# Mutating a helical minibinder against a halobacterial polyketide cyclase/dehydrase

An arginine stood out on a helix of the target, a polyketide cyclase/dehydrase from Halobacteria, beside a patch rich in leucine and isoleucine. A 77-residue minibinder faced this site with two helices. All structures and outcomes here were computed predictions, with nothing measured in an assay.

Target sequence: MFDSGGCPSGSPAAGPNVFDDRLTPPGVPVVTMQEVTASRDVAADPESIRAGFEDMEAFMDAAGFDEVTVEGDRVTVERAIGLAELELTLEIVDSDDALTYEQVEGMFNEMTTTYRLDGADGETTITAQTQFELGGVIGAALDATLIKRQRTKELEDQLAYLEETATGT

Starting binder: NNLTKKERKELRKDLKLVRVFIPMNKIEIKEDKAALKDPELGLSEEEKEEIKWYIARYKKYIKHLKKVEKALIKALQ

The two are predicted to dock like this:
């Protein structure tokens, strides 16, 4: 569930609220790449799962974005957050993985997401990994806890979509 | 007052981001509080403590983000 090395979720015996207050010094500028990984075992061949990437709008919709626009290799995603709006523009790039895209415009200094398929004989493990960096004074002032939780849910929902598309129905 | 054009642009980007993160934290707090009240989720005591940890962390982030927002607005004026 938690893949952050900065989260002490395994041992809160010493009072997690005090522990958390002491480990995140405010105002220190630290620029750190963050990483989220999600995986799912699917009872389908890799080729059936690859077909789930063909409808890029549906695939991105599965992550829970409010609006998705696909124009060739360029994808724009939007999420409404109260009165504010988060928008990312992504570009699908060539790679050895089943799918790779990068941010070309948005909230991150940089962001790359990859999806890898490993398997044969009706069994495939899908691994999604996103790496990102929050920049500026904001990235230094916050660890990425909220963003990592949201990115994890987004990836898990996309993997569930790939399973549903590949296995059935 | 003494901001270059590039520095002003970077501060406006930071301000826009802070204004997105504040409601993002508020939404997560609301959802986490709802999860603590939902008996159908069957949360273990450990899971409840983790959720309480997130809520406390997000509240501290909101306080810090509001201070940063205020400083950014002042710097841009």
């Amino acid at each position: 569930m938690f893949d952050s090395g900065g989260c002490p979720s395994g041992s809160p015996a010493a009072g997690p609220n005090v522990f958390d207050d002491r480990l995140t010094p405010p105002g220190v500028p630290v620029v750190t790449m963050q990483e989220v990984t999600a995986s799912r075992d699917v009872a389908a061949d890799p080729e059936s799962i690859r077909a789930g990437f063909e409808d890029m709008e549906a695939f991105m919709d599965a992550a829970g974005f409010d609006e998705v626009t696909v124009e060739g290799d360029r994808v724009t995603v939007e999420r409404a957050i109260g009165l504010a709006e988060l928008e990312l523009t992504l570009e699908i790039v060539d790679s050895d993985d089943a799918l790779t895209y990068e941010q070309v415009e948005g909230m991150f200094n940089e962001m790359t997401t990859t999806y890898r398929l490993d398997g044969a004989d009706g069994e495939t493990t899908i691994t999604a990994q996103t790496q990102f960096e929050l920049g500026g004074v904001i990235g230094a002032a916050l660890d990425a806890t909220l963003i990592k939780r949201q990115r994890t849910k987004e990836l898990e929902d996309q993997l569930a979509y790939l399973e549903e598309t590949a296995t059935g129905t | 007052n003494n901001l270059t054009k590039k520095e002003r642009k970077e501060l406006r980007k930071d301000l826009k981001l802070v204004r997105v993160f504040i409601p993002m934290n508020k939404i997560e707090i609301k959802e986490d509080k709802a999860a603590l009240k939902d008996p159908e989720l069957g949360l273990s005591e450990e899971e409840k403590e983790e959720i309480k940890w997130y809520i406390a962390r997000y509240k501290k982030y909101i306080k810090h983000l509001k201070k940063v927002e205020k400083a950014l607005i002042k710097a841009l004026q």

Each candidate was made from, and compared with, the baseline, the best design up to that point. Mutations refer to the binder, and residues numbered above 77 always belong to the target.

## 1. V18A/P23I

In this model, V18A/P23I appeared to leave the binder no better or worse at binding. On helix 1, I23 lay against target I81 as the proline had, while A18 only grazed target I138, where the valine had packed. Neither mutation was kept.

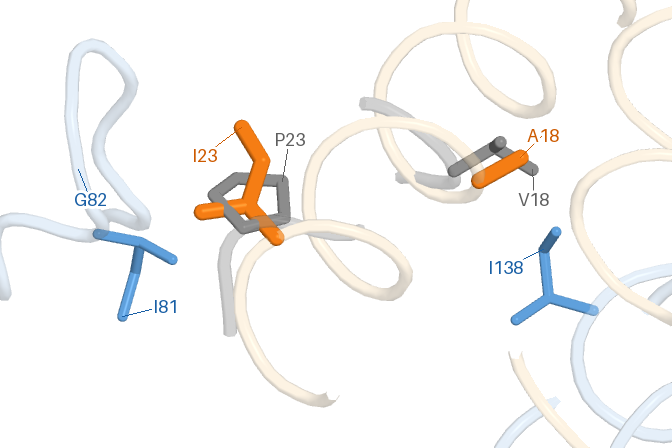
V18A/P23I near target I81, G82 and I138, with old side chains gray, new ones orange and target residues blue. The close-ups each come from a single predicted structure, whose polar contacts are dashed; some don't hold up in repeat predictions, and the text doesn't count them.

## 2. P23A/E50M

The P23A/E50M variant seemed, in the prediction, to bind about as strongly as the baseline. A23 gave up most of the contact with target I81, suggesting that little depended on it. Position 50, on helix 2, had no stable partner before or after. The starting design remained the baseline.

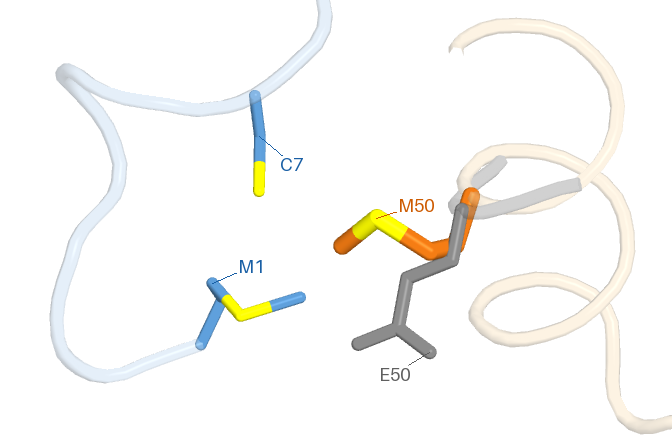
E50M with target M1 and C7.

## 3. L17Y/M24F

For the L17Y/M24F variant, predicted affinity improved. On helix 1, L17 had rested on target I138, whereas Y17 reached L86 and M107. F24 kept the methionine's contact with I81 and exchanged L146 for R79 and Q150. The binder shifted, and its E28 traded a hydrogen bond to Q150 for a salt bridge with K153.

Broad aromatic rings plausibly covered this largely nonpolar surface better, though neither mutation could be credited alone. Both were carried forward.

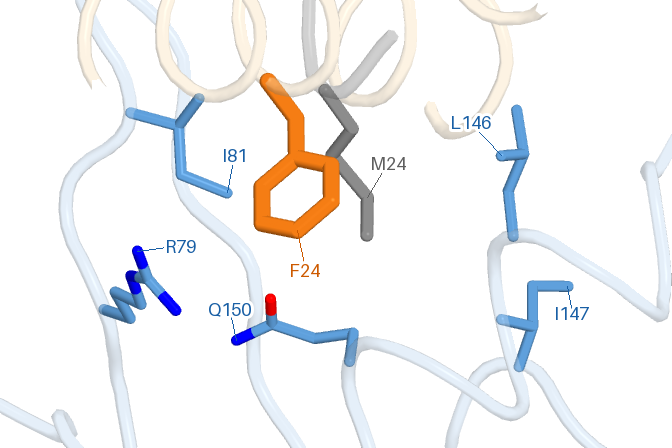
M24F among target R79, I81, L146, I147 and Q150.

## 4. R57E/V68A

It would seem that R57E/V68A left predicted affinity where it was. On helix 2, R57 had formed a salt bridge with target D143 and lain along T145 and L146, while E57 held no lasting contact. Position 68 moved from target A141 to target F19. As the pose shifted, binder Y17 gained I138 and F21 gained L146, perhaps offsetting the losses. The baseline stood.

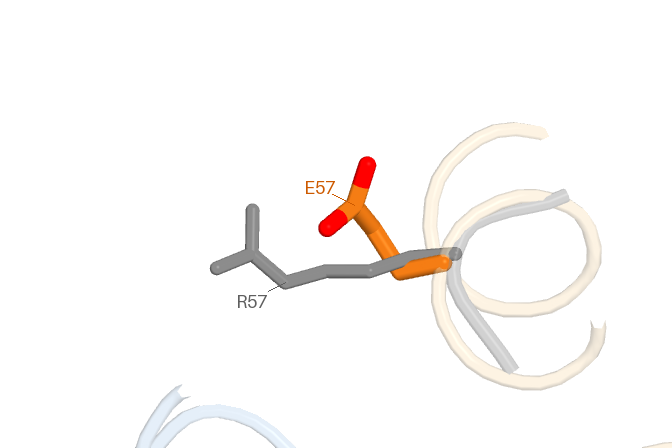
R57E, with no target residue near enough to be drawn.

## 5. R19N/Y54F

R19N/Y54F appeared to make modelled binding neither better nor worse. Position 19, on helix 1, only brushed target A84 with either side chain. On helix 2, F54 packed against target L146 and R149 just as the tyrosine had, suggesting that the hydroxyl was dispensable here. The candidate was set aside.

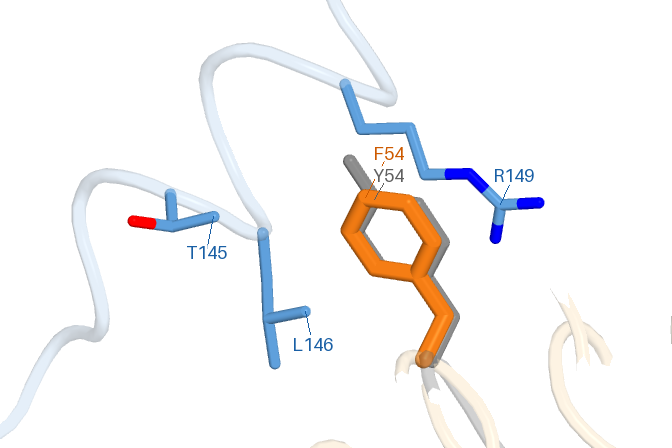
Y54F beside target T145, L146 and R149.

## 6. P23I/F24Y

The P23I/F24Y variant was predicted to bind more strongly than the baseline. I23 still met target I81, and Y24 kept the phenylalanine's partners, R79, I81 and Q150. The pose moved, bringing binder V20 onto I81 and D14 and L72 onto V137, while F21 left L142.

Isoleucine fits mid-helix better than proline, and a hydroxyl suits a polar rim, but the contacts did not single out a cause. P23I had also been part of the neutral candidate 1. Both mutations entered the baseline.

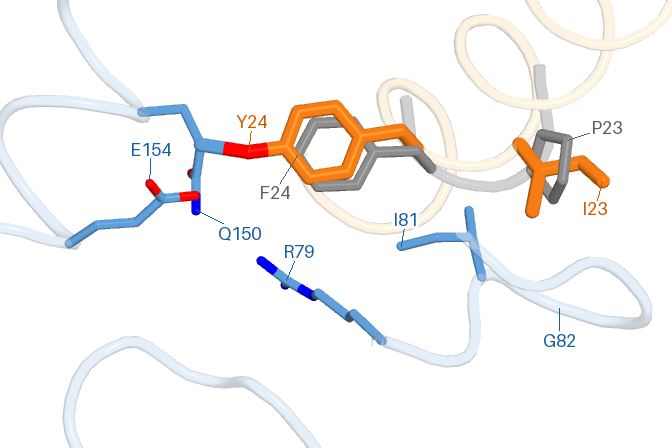
P23I/F24Y with target R79, I81, G82, Q150 and E154.

## 7. D32E/R57L/Y61T

For D32E/R57L/Y61T, computed affinity held steady. E32, on helix 1, preserved the salt bridge to target R149. L57 retained the arginine's packing without its bridge to D143. On helix 2, the small T61 lost the tyrosine's backbone hydrogen bonds to A141 and D143 and most of its packing.

The shifted pose may have compensated, since binder K13 paired with E105 and Y17 hydrogen-bonded to the backbone of G106 and M107. None of the mutations was retained.

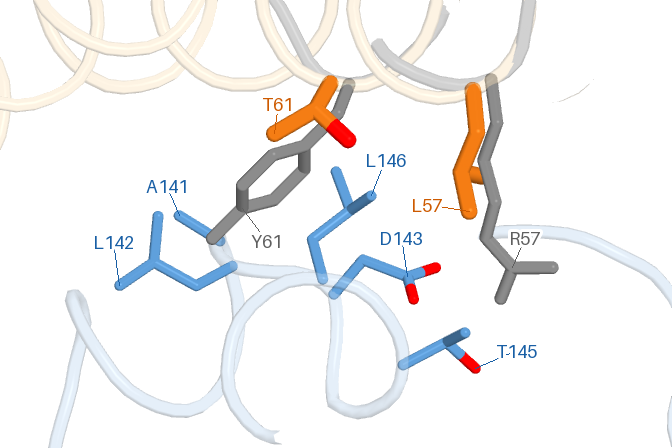
R57L/Y61T facing target A141, L142, D143, T145 and L146.

## 8. Y17R/Y54E

Y17R/Y54E seemed to leave predicted affinity far lower. No reliable bound arrangement emerged, so the new contacts could not be read. Y17 had covered target M107, and Y54 had covered L146 and R149. Putting charges in place of rings on both helices probably removed too much nonpolar packing. The baseline was unchanged.

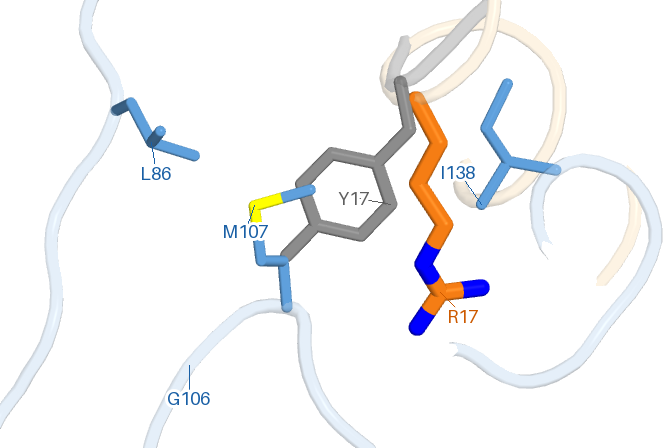
Y17R with target L86, G106, M107 and I138.

## 9. E28Q/I51E

In the model, E28Q/I51E appeared to leave the binder worse at binding. The neutral Q28, on helix 1, lost the salt bridge to target K153. On helix 2, E51 formed a new bridge to R149, which the isoleucine had hardly reached.

Binder D32 already paired with that arginine, so another acid may have added little. The K153 bridge had also vanished in candidate 4 without net cost, so its loss was an incomplete explanation. The pair was dropped.

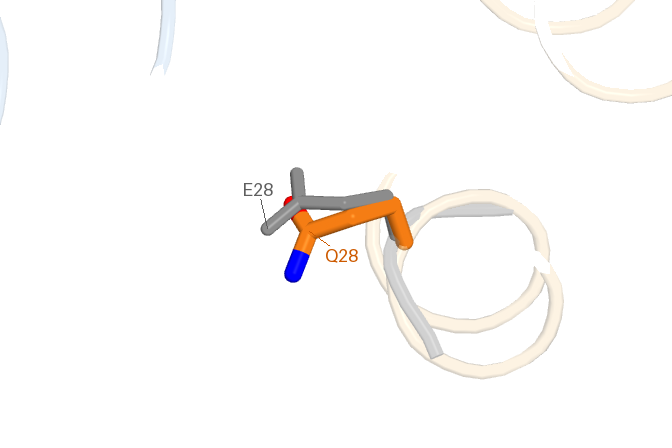
E28Q, with no target residue within drawing distance.

## 10. D32N/Y54F

The D32N/Y54F variant was expected to bind far less strongly than the baseline. F54 kept its packing on target L146 and R149, but N32 offered R149 only a hydrogen bond in place of a salt bridge.

Y54F had been tolerated in candidate 5 and D32E in candidate 7, so the lost negative charge was the likelier cause, although D32N was never tried alone. The baseline stayed.

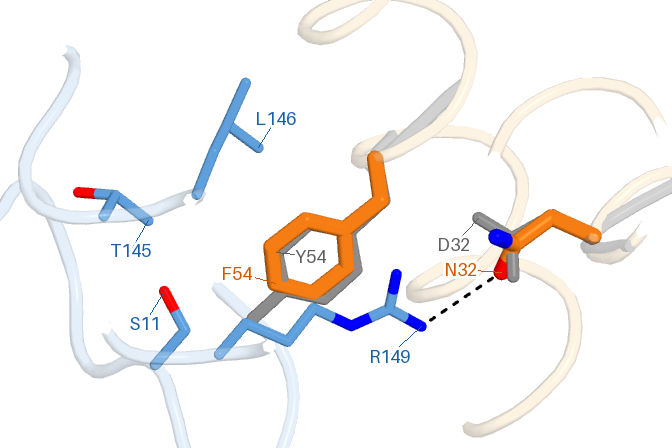
D32N/Y54F near target S11, T145, L146 and R149.

## 11. V18A/A56K/Y61H

For V18A/A56K/Y61H, modelled affinity improved. Position 18 stayed at the fringe of target I138, and position 56, on helix 2, had no persistent contact either way. H61 let go of A141 but kept packing on L142, D143 and L146, along with the hydrogen bond to the D143 backbone.

The binder resettled, with K13 bridging to target E105, D14 meeting I138 and V20 reaching L86. A smaller ring that could still hydrogen-bond may have allowed this fit, but no mutation was isolated. All three were carried forward.

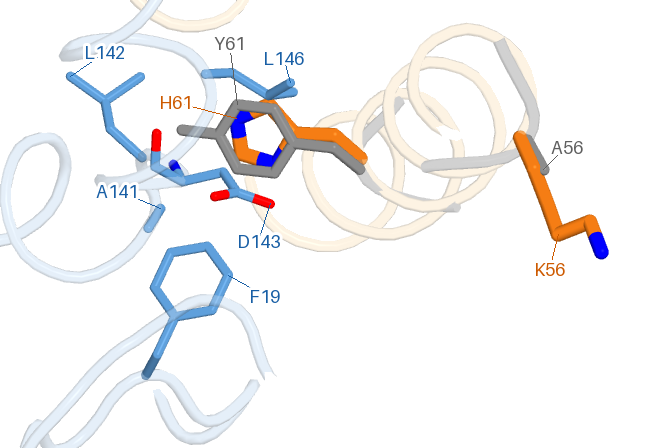
A56K/Y61H with target F19, A141, L142, D143 and L146.

## 12. Y24L/Y58D

It would seem that Y24L/Y58D left predicted affinity much lower. Y24 had by now been hydrogen-bonding to target Q150 as well as packing on it and I81. L24 kept I81 but turned to L146. On helix 2, Y58 had covered L146 and hydrogen-bonded to R149, whereas D58 scarcely reached L146.

Each replacement removed both a ring and a polar contact, and either could have accounted for the decline. Neither was kept.

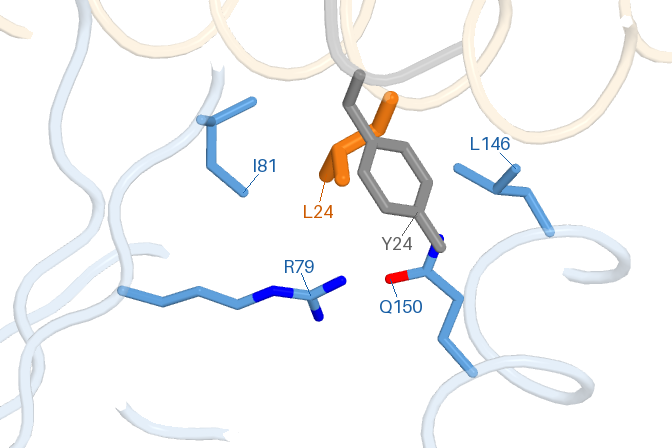
Y24L among target R79, I81, L146 and Q150.

## 13. K13S/Y17R/E47L

K13S/Y17R/E47L appeared to worsen modelled binding. S13, on helix 1, lost the bridge to target E105, though binder K16 took it up. R17 kept I138 and hydrogen-bonded to the backbone of M107 and G135, but gave up the tyrosine's packing on L86 and M107. Position 47, on helix 2, had no steady partner in either form.

As in candidate 8, arginine looked a poor substitute for a ring on this nonpolar patch. The baseline was retained.

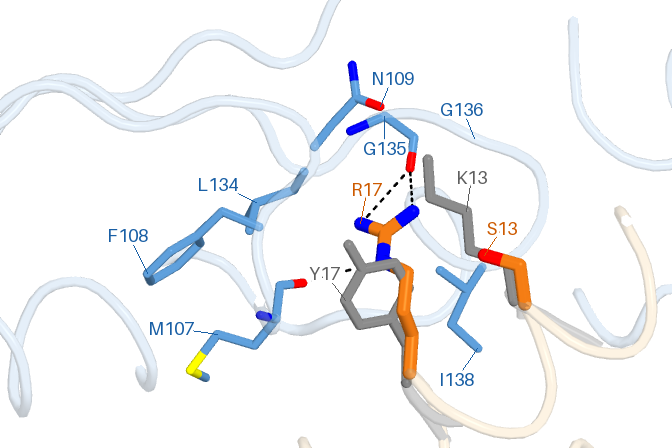
K13S/Y17R with target M107, F108, N109, L134, G135, G136 and I138.

## 14. Y54V/Y58D

The Y54V/Y58D variant seemed to bind far less strongly than the baseline in the prediction. Both tyrosines had contacted target L146 and R149. V54 merely skimmed R149, and D58 made no stable contact. Binder E28 paired with R149 in the altered pose, apparently without making up the loss.

Both candidates carrying Y58D fared much worse, suggesting that an acid near this arginine could not replace aromatic packing. The mutations were discarded.

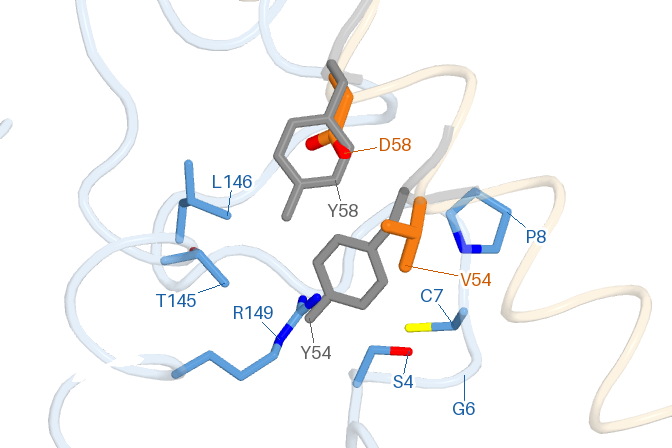
Y54V/Y58D with the main target residues drawn, T145, L146 and R149.

## 15. E7Q/I23T

For E7Q/I23T, predicted affinity held level. Position 7, on helix 1, formed no regular contact before or after. T23 sat against target I81 as isoleucine and proline had, consistent with a permissive edge position. The baseline did not change.

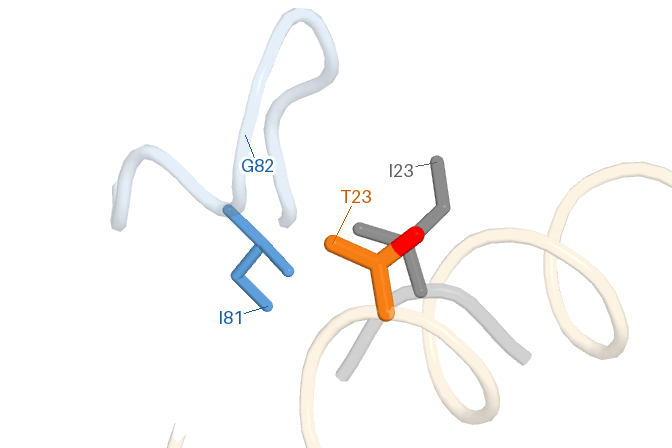
I23T beside target I81 and G82.

## 16. K13S/A18M

K13S/A18M seemed to leave computed affinity where it was. S13 again lost the bridge to target E105, while the longer M18 reached I138 and A141, well beyond the alanine's slight contact. The changes may have cancelled, or both may have mattered little. This tolerance of K13S pointed further toward Y17R as the problem in candidate 13. Neither mutation was adopted.

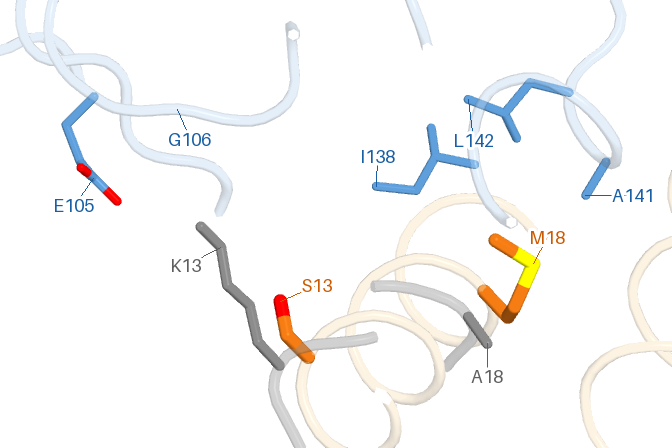
K13S/A18M with target E105, G106, I138, A141 and L142.

## What the predictions favored

The best design was candidate 11, which carried L17Y/V18A/P23I/M24Y/A56K/Y61H relative to the start. It was predicted to bind far better than the starting binder, with a confidently modelled interface.

Final binder: NNLTKKERKELRKDLKYARVFIIYNKIEIKEDKAALKDPELGLSEEEKEEIKWYIKRYKKHIKHLKKVEKALIKALQ

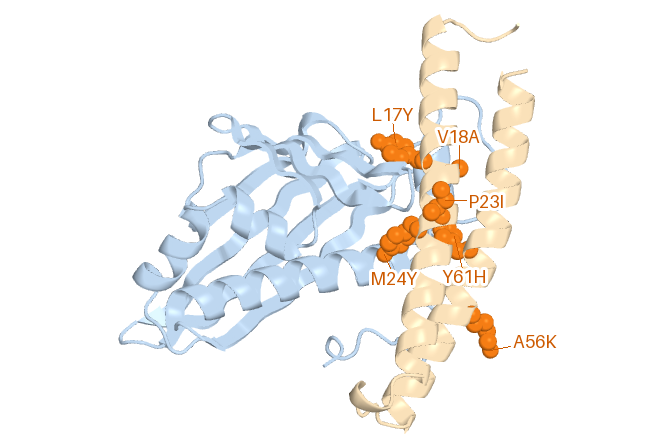
The final complex, with the target pale blue, the binder pale orange and side chains differing from the start as orange spheres.

On helix 1, the predictions favored aromatics across the target's nonpolar patch: Y17 on L86, M107 and I138, and Y24 on I81 with a hydrogen bond to Q150. Binder F21, never mutated, packed between them. On helix 2, they favored rings at 54 and 58 over target L146 and R149, with phenylalanine tolerated at 54. The best design also had histidine at 61, hydrogen-bonded to the D143 backbone.

Among charges, the clearest preference was for an acid at binder position 32, facing R149, with weaker support for E28 facing K153. The bridges from K13 and R57 appeared dispensable, and positions 18 and 23 accepted varied side chains.

Although every inference came from combined mutations, the predictions argued against neutralizing position 32 and against trading the rings at 17, 24, 54 and 58 for charged or smaller side chains.